# Nanobody variants against a Sphingobacteriaceae phospholipid N-methyltransferase

A lysine projecting from a helix marks the site studied here on phospholipid N-methyltransferase from Sphingobacteriaceae. Beside it lie a nonpolar patch of leucine and proline and a strand in which methionines alternate with charged residues.

Target sequence: MINKAFSYIKKIRTTGAVYESSRYVSRHITNEINSEKPQIIIELGAGSGNITESILSKLHPESKLYCFEIEAHFYANLEKIKDQRFHLIKGSAADVTKYFELSSVDVIISGLPLSLFDQLFRDQLLSDCYDLLKIGGVFRQFLYSLQKNYFLPIFDRMEMGVAMNLPPAILYSCYKLNLET

Starting nanobody sequence: EVQLVESGGGLVQAGGSLRLFCAASGFTVSSYMIAWLRQAPGKRREWVADINRAGIIDYADSVKDRFTISRDNAKNTVSLQMNSLKPEDTAIYFCARLDDDYNPITGIGTYTITYWGQGTQVTVSS

A model of the two together, with the target as the first chain:
Amino acid sequence: MINKAFSYIKKIRTTGAVYESSRYVSRHITNEINSEKPQIIIELGAGSGNITESILSKLHPESKLYCFEIEAHFYANLEKIKDQRFHLIKGSAADVTKYFELSSVDVIISGLPLSLFDQLFRDQLLSDCYDLLKIGGVFRQFLYSLQKNYFLPIFDRMEMGVAMNLPPAILYSCYKLNLET
Amino acid sequence: EVQLVESGGGLVQAGGSLRLFCAASGFTVSSYMIAWLRQAPGKRREWVADINRAGIIDYADSVKDRFTISRDNAKNTVSLQMNSLKPEDTAIYFCARLDDDYNPITGIGTYTITYWGQGTQVTVSS
């Protein structure tokens, strides 16, 4: 059920109507990639690889990108990526904590349709992402609606802004910070 | 010293009403976004409602039309009127102060949670 809904939404997002918005979104959602220092980057829901290509174009030679994609429909194109920094994980984003130490990841970038997930699954996934981030690390997500309720209970700081494309997307930056009391 | 103190919780029958209060000291409530969040036993914390510096209000879908957030600047409090309560509303309710900033030139909004209250228990019996 969830896998089919996820696949259907990913296909909608990769159709011609979303094609131009994916390029603009891909450029802006990857702004925290630092070409001057090694980073560990996770991409959740790689889809057709538009965001993946943007990450790789900005990535330091010693950095590593780990992309999760559950839908086999996308594997043929993703496997054409011949970059030693790129690692495709054919599996669910729900298993992300099985692959990484806590507090070890610099950037997590998500193309997942969070608004279509049930609340328990979404909250657990976001909490897992928070746990994996280094202090100072960032989780990036784009959505087509205002959904601060997803992020404010979990992350220490949230930034949101409008990406000017058709349709307009809302880009979220959600941070793990060392907030001493 | 900055403090947030919640009150007004208690036991209520389903369909009943409660009014929660968040009393702030050490800062002016109208200068910050104030949010209500809740956490049920064994569940993750969830956002309920907030009111920003300009008085603009937002609600979670699960409480929309049943809950009303308001701010009393003279008493330096934020309150949450909860009507038509359901057993699934049972939780510890927290108020939180958010530092919010909006750049109208860039369109970027920033929200940082800086202080939490200790919480007040709401229990809705069937």
């Amino acid at each position: 059920m969830i896998n089919k809904a996820f696949s259907y939404i990913k296909k909608i997002r990769t159709t011609g109507a979303v094609y131009e918005s994916s390029r603009y979104v891909s450029r802006h959602i990857t702004n925290e990639i630092n070409s001057e220092k090694p980073q560990i980057i996770i991409e959740l829901g790689a889809g057709s690889g538009n965001i993946t290509e943007s990450i790789l174009s900005k990535l330091h030679p010693e950095s590593k990108l780990y992309c999760f994609e559950i839908e086999a429909h996308f594997y043929a194109n993703l496997e054409k990526i011949k970059d030693q920094r790129f690692h495709l994980i054919k599996g669910s984003a729900a298993d992300v904590t099985k692959y990484f130490e806590l507090s070890s990841v610099d950037v997590i970038i998500s193309g997942l349709p969070l608004s279509l997930f049930d609340q328990l699954f979404r909250d657990q996934l976001l909490s897992d992402c928070y746990d994996l981030l280094k202090i100072g690390g960032v989780f990036r997500q784009f959505l087509y609606s205002l959904q601060k309720n997803y992020f404010l209970p979990i992350f220490d700081r949230m930034e949101m802004g409008v990406a000017m494309n058709l349709p307009p997307a809302i880009l979220y930056s959600c941070y793990k910070l060392n907030l001493e009391t | 010293e900055v403090q947030l103190v919640e009150s007004g919780g208690g036991l209520v029958q389903a369909g009943g009403s409660l009014r929660l209060f968040c009393a702030a000291s050490g800062f002016t409530v109208s200068s910050y976004m104030i949010a209500w969040l809740r956490q049920a036993p064994g569940k993750r914390r969830e956002w309920v409602a907030d009111i920003n510096r300009a008085g603009i209000i937002d609600y979670a879908d699960s409480v929309k039309d049943r809950f009303t957030i308001s701010r009393d600047n003279a008493k330096n409090t934020v309150s949450l009127q909860m009507n038509s309560l359901k057993p699934e509303d049972t939780a510890i309710y927290f108020c939180a102060r958010l530092d919010d900033d909006y750049n109208p030139i860039t369109g970027i909004g920033t929200y940082t949670i800086t202080y939490w209250g200790q919480g007040t228990q709401v229990t809705v019996s069937s």

All structures and outcomes were computed by modelling the complex, and none was confirmed by experiment. Residues are numbered sequentially along each chain, not by an antibody scheme.

In the starting model, target Lys148 formed salt bridges with Asp50 and Asp58 of the binder's CDR2. The binder's CDR3 ran along the target strand, with Gly109, Tyr111 and Ile113 making backbone hydrogen bonds to target Met160, Met158 and Asp156, respectively. From the binder's framework, Trp47 rested on target Lys148, Asn149 and Pro153, Leu37 on target Pro153, and Arg44 on target Ser127. Each step was made on, and compared with, the current lead, meaning the best design up to that point.

## Step 1: Tyr111Met

Tyr111Met, in CDR3, was predicted to be tolerated, with no clear change in binding. The tyrosine had lain against target Met158 and Met160. Methionine kept the side-chain contact and backbone hydrogen bond with Met158, but exchanged Met160 for target Lys148 and Leu152. The old and new packing may have been of similar value. The starting design remained the lead.

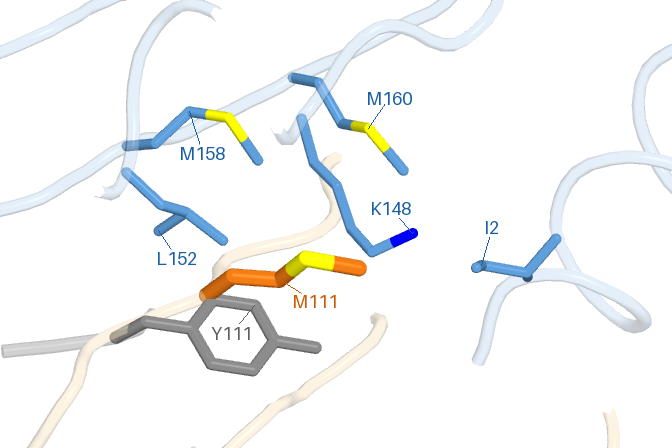
Tyr111Met near target Lys148, Leu152, Met158 and Met160, with the old side chain in gray, the new one in orange and target residues in blue. Each close-up shows one of several predicted models, with close polar atoms joined by dashes; some don't hold up in repeat predictions, and the text doesn't count them.

## Step 2: Gly109Trp

Gly109Trp, in CDR3, gave a predicted gain. Glycine had offered only a backbone hydrogen bond to target Met160. Tryptophan preserved that bond and laid its side chain against the same methionine, while binder Tyr111 picked up a contact with target Leu152. Covering nonpolar surface beside an existing backbone pairing probably accounted for the improvement. The mutation was carried forward.

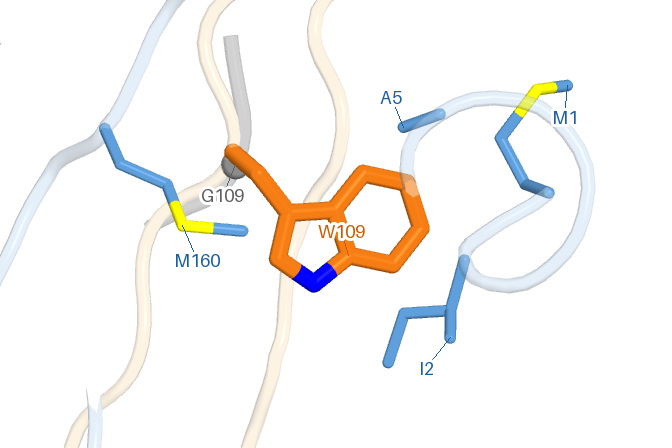
Gly109Trp with target Met1, Ile2, Ala5 and Met160.

## Step 3: Asp50Tyr

Asp50Tyr, in CDR2, left computed binding essentially unchanged. The aspartate's salt bridge to target Lys148 gave way to tyrosine packing against target Asn149. Elsewhere, binder Arg44 reached target Asp131 and binder Thr112 hydrogen-bonded to target Arg157, but binder Glu46 came near the like charge of target Asp123. These favorable and unfavorable changes may have cancelled. Asp50 was retained.

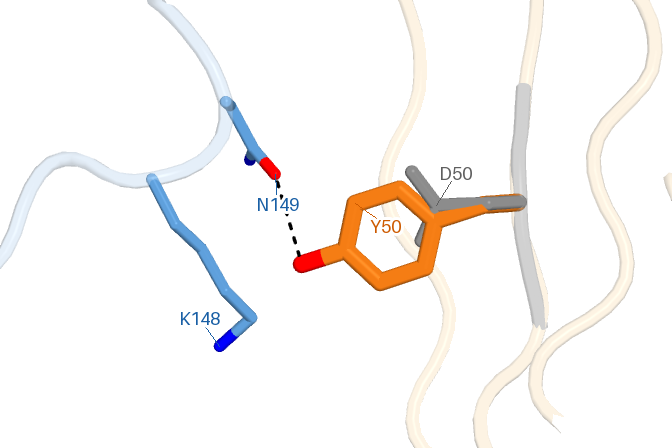
Asp50Tyr beside target Lys148 and Asn149, with the earlier binder superimposed on the new pose.

## Step 4: Tyr111Met on the Trp109 background

Tyr111Met, now made in the presence of binder Trp109, outperformed the current lead in silico. As in step 1, methionine touched target Lys148, Leu152 and Met158 and held the backbone bond to Met158, giving up the tyrosine's contact with target Met160.

The same mutation had earlier been neutral, so its value depended on the residue at binder position 109. Plausibly, once Trp109 covered target Met160, residue 111 could turn toward the helix without leaving that methionine exposed. The variant carrying Trp109 and Met111 became the lead.

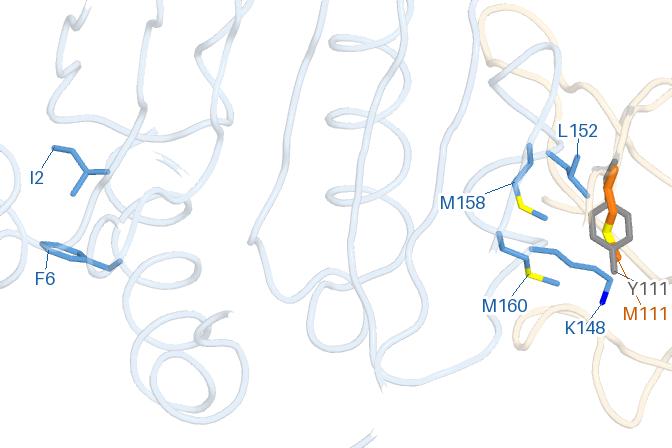
Tyr111Met among target Phe6, Lys148, Leu152, Met158 and Met160.

## Step 5: Trp109Leu + Ile113Thr

The CDR3 pair Trp109Leu + Ile113Thr was predicted to stabilize the complex. Leucine kept the tryptophan's packing and backbone bond with target Met160 and also reached target Phe6. Binder Ile113 had by now only a packing contact with target Leu152, whereas threonine made the backbone bond to target Asp156 seen in the starting model.

Binder Arg44, Leu98 and Thr112 gained contacts with target Asp123, Leu152 and Arg157, respectively, and binder Met33 lost one with target Lys148. The smaller side chains may have let CDR3 settle more evenly along the strand, although neither mutation was tested alone. Both were carried forward.

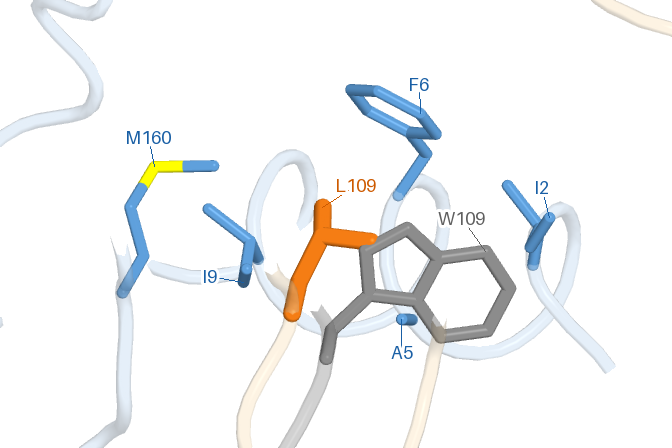
Trp109Leu with target Ile2, Ala5, Phe6, Ile9 and Met160.

## Step 6: Arg53Met + Thr112Asp

Arg53Met + Thr112Asp, in CDR2 and CDR3, produced a large predicted loss. Binder residue 53 only grazed target Ile2 before and after. Aspartate at 112 kept the threonine's packing against target Arg157 and added a salt bridge to it. However, binder Arg44 lost its contact with target Asp123 and its hydrogen bond to target Gln124, and binder Met111 parted from target Lys148.

An attractive local charge pair thus accompanied losses elsewhere, and the damage could not be assigned to either mutation. Neither was kept.

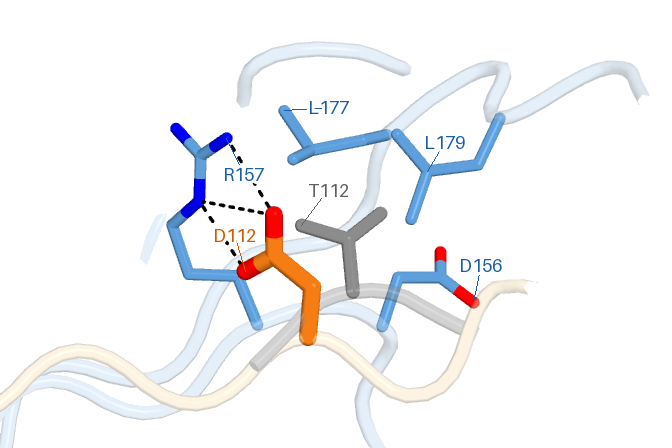
Thr112Asp with target Asp156, Arg157, Leu177 and Leu179.

## Step 7: Asn52Phe

With Asn52Phe, in CDR2, computed binding went down sharply. The asparagine had lightly brushed target Ile2 and Asn3, and phenylalanine found no lasting partner. Binder Trp47 also lost its contact with target Lys148, as did binder Arg44 with target Asp123. The bulky ring may have disturbed how CDR2 and the adjoining framework sat on the target. The lead was unchanged.

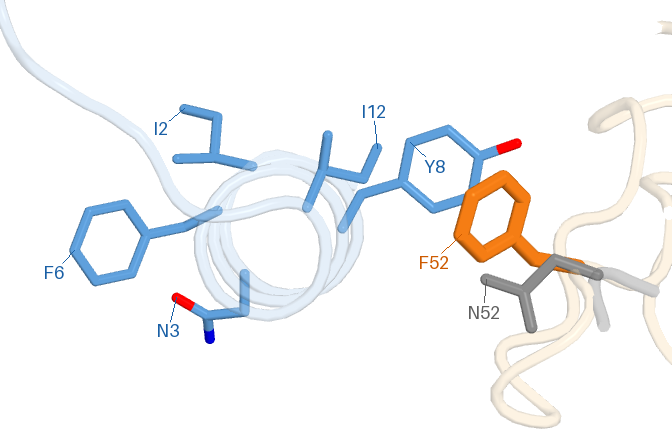
Asn52Phe with target Ile2, Asn3, Phe6, Tyr8 and Ile12.

## Step 8: Thr113Pro

Thr113Pro, in CDR3, was predicted to be severely damaging. The backbone hydrogen bond to target Asp156 disappeared, leaving only glancing contacts with target Leu152, Phe155 and Asp156. Binder Thr112 came away from target Arg157, and binder Arg44 lost its bond to target Gln124. Proline lacks an amide hydrogen and restricts backbone geometry, so it probably unfastened this end of the strand pairing. Thr113 was retained.

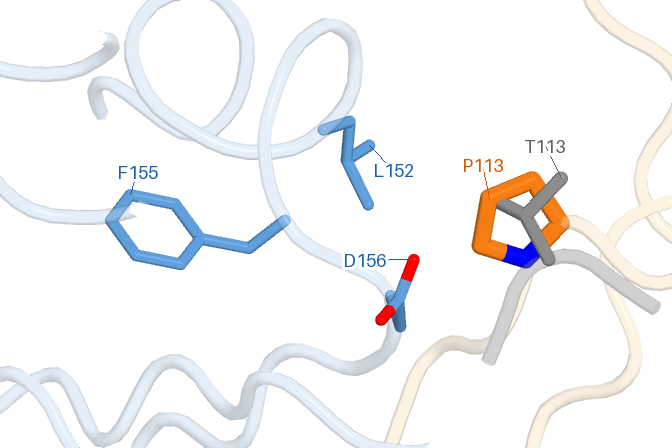
Thr113Pro beside target Leu152, Phe155 and Asp156.

## Step 9: Ile56Val

Ile56Val, in CDR2, performed about as well as the current lead in silico. Isoleucine had rested against target Asn3, while the shorter valine made no consistent contact. That interaction between a nonpolar side chain and a polar one apparently contributed little. The mutation was not adopted.

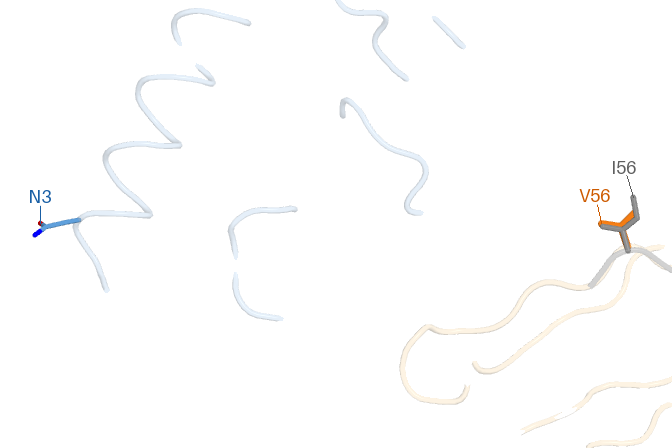
Ile56Val and target Asn3.

## Step 10: Ala54Tyr + Leu109Ile

Ala54Tyr + Leu109Ile, in CDR2 and CDR3, brought neither a predicted gain nor a loss. Alanine had been in marginal contact with target Asn3, and tyrosine did not engage the target steadily. Isoleucine at 109 maintained the packing and backbone bond with target Met160, touching target Ala5 in place of Phe6. This suggested some latitude in the shape of the nonpolar side chain there, although compensation between the mutations could not be excluded. The lead stayed as it was.

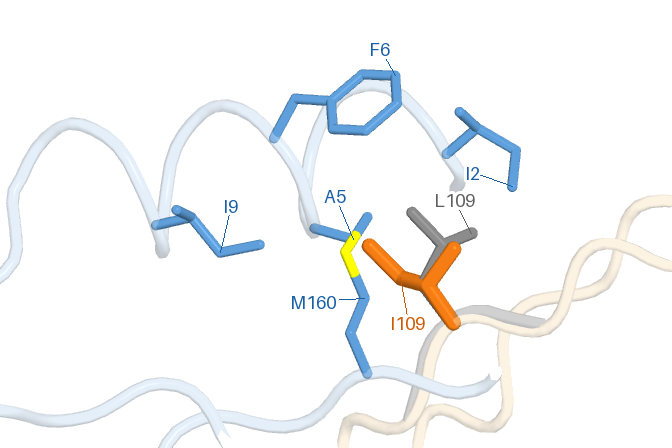
Leu109Ile with target Ile2, Ala5, Phe6, Ile9 and Met160.

## Step 11: Tyr102Gly

Tyr102Gly, in CDR3, was predicted to destabilize the complex greatly. The tyrosine had covered Met1, Ile2 and Ala5 at the target's N-terminus. The glycine variant could not be placed reliably on the target, so its contacts were unknown. Removing the ring probably sacrificed that nonpolar packing, and glycine may also have loosened the long loop. Tyr102 was kept.

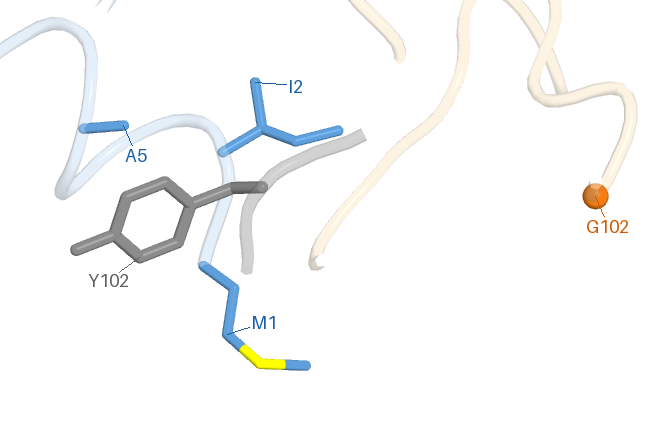
Tyr102Gly near target Met1, Ile2 and Ala5, with the variant superimposed on the earlier design's pose.

## Step 12: Ala54Val + Ile108Trp

Ala54Val + Ile108Trp, in CDR2 and CDR3, underperformed the current lead in silico by a wide margin. Valine lost the alanine's faint contact with target Asn3. Where isoleucine had touched only target Glu159, tryptophan spread across target His28, Glu159, Met160, Gly161 and Leu171. The binder shifted, however, and its Arg44 left target Asp123.

Accommodating the indole may have pulled the binder out of a better position, though a role for Val54 was not ruled out. Both mutations were dropped.

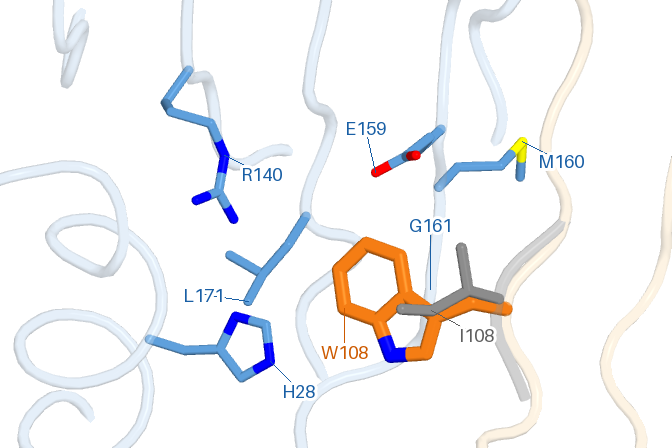
Ile108Trp among target His28, Arg140, Glu159, Met160, Gly161 and Leu171.

## Step 13: Asp101Glu

Computed binding held level with Asp101Glu, in CDR3. Neither acidic side chain made persistent contact with the target, and although the binder's position shifted, the outcome fitted a charge-preserving change at a residue with no direct role in the interface. The lead kept Asp101.

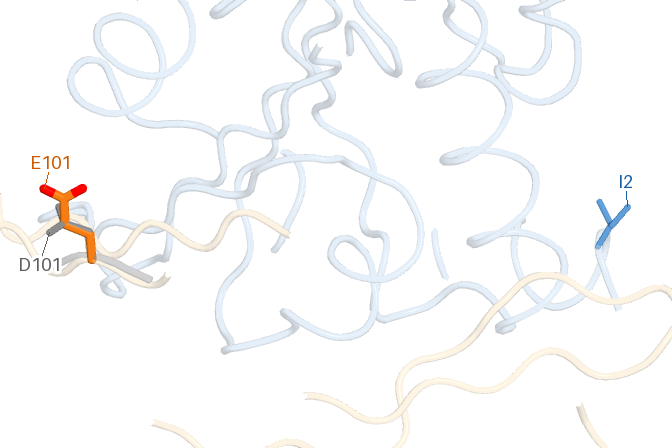
Asp101Glu and target Ile2.

## Step 14: Ile56Leu

Ile56Leu, in CDR2, was predicted to be tolerated without benefit. Like valine in step 9, leucine gave up the contact with target Asn3, which reinforced the inference that this contact was dispensable. Ile56 remained in the lead.

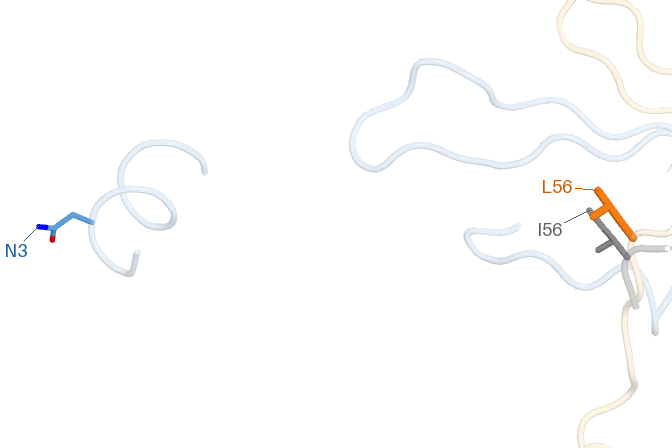
Ile56Leu and target Asn3.

## Step 15: Met111Lys + Thr112His

Met111Lys + Thr112His, in CDR3, caused a steep predicted loss. In the lead, binder Met111 nestled among target Phe6, Lys148, Leu152 and Met158, and binder Thr112 lay against target Arg157. The variant yielded no trustworthy model of the complex. In the former arrangement, lysine would have put a positive charge into a largely nonpolar pocket next to target Lys148, and histidine might have crowded target Arg157. Either could have been responsible, and neither was kept.

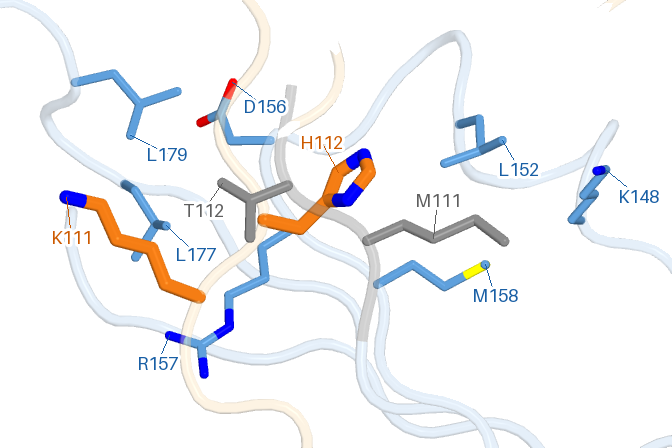
Met111Lys + Thr112His near target Lys148, Leu152, Arg157 and Met158, with the variant superimposed on the earlier design's pose.

## Step 16: Asp58Ala + Thr112Tyr

Asp58Ala + Thr112Tyr, in CDR2 and CDR3, was predicted to be highly damaging. Binder Asp58 had formed salt bridges with target Lys10 and Lys148, which alanine cannot make, and tyrosine added considerable bulk where threonine had met target Arg157. The variant's placement was too uncertain for contacts to be assigned, so lost charge pairing and crowding both remained possible explanations. The lead was retained.

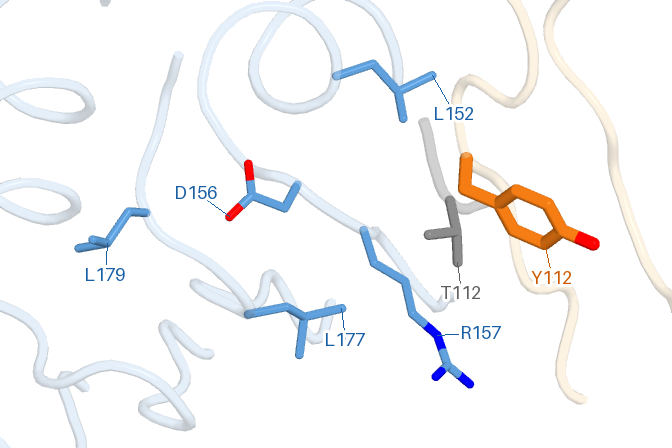
Thr112Tyr with target Leu152, Asp156, Arg157, Leu177 and Leu179.

## Gly109Leu + Tyr111Met + Ile113Thr

The best design of the series was the step 5 variant, which differed from the start by Gly109Leu + Tyr111Met + Ile113Thr. It far outperformed the starting nanobody in silico, and its interface was predicted with confidence.

Final nanobody sequence: EVQLVESGGGLVQAGGSLRLFCAASGFTVSSYMIAWLRQAPGKRREWVADINRAGIIDYADSVKDRFTISRDNAKNTVSLQMNSLKPEDTAIYFCARLDDDYNPITGILTMTTTYWGQGTQVTVSS

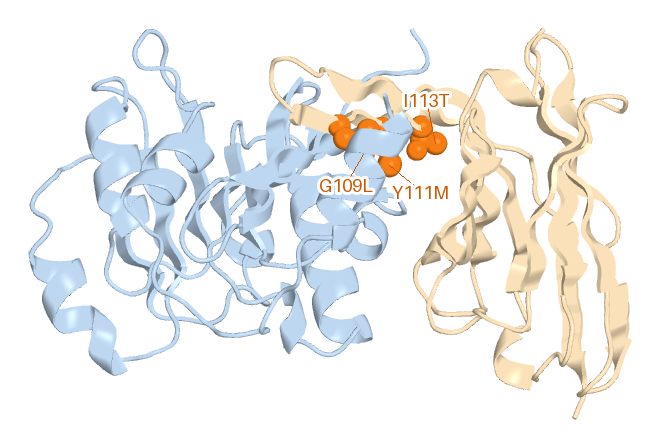
The whole final complex, with the target in pale blue, the binder in pale orange and the side chains that differ from the start as orange spheres.

## What the target favors in a binder

The predictions favored a CDR3 that paired its backbone with the target strand, through binder positions 109, 111 and 113 opposite target Met160, Met158 and Asp156. Position 109 did well with a nonpolar side chain, such as leucine or tryptophan, over target Met160. With that in place, position 111 preferred a flexible methionine between target Phe6, Lys148, Leu152 and Met158. Threonine at 113 was compatible with the backbone bond, whereas proline was strongly disfavored.

Around this core, the best model set the aromatic ring of binder Tyr102 on the target's N-terminus and the acidic binder Asp58 between target Lys10 and Lys148. Binder Trp47 lay on target Lys148 and Asn149, and binder Arg44 on target Asp123, Gln124 and Ser127, where contacts were lost in several poor variants. Binder positions 50, 56 and 101 accepted the substitutions tried, without gain.

The predictions argued against glycine at binder position 102 and a bulky ring at 52. Less firmly, because the mutations came in pairs, they argued against tryptophan at 108, a positive charge at 111, removal of the acid at 58, and a charged or large replacement for the small, neutral Thr112.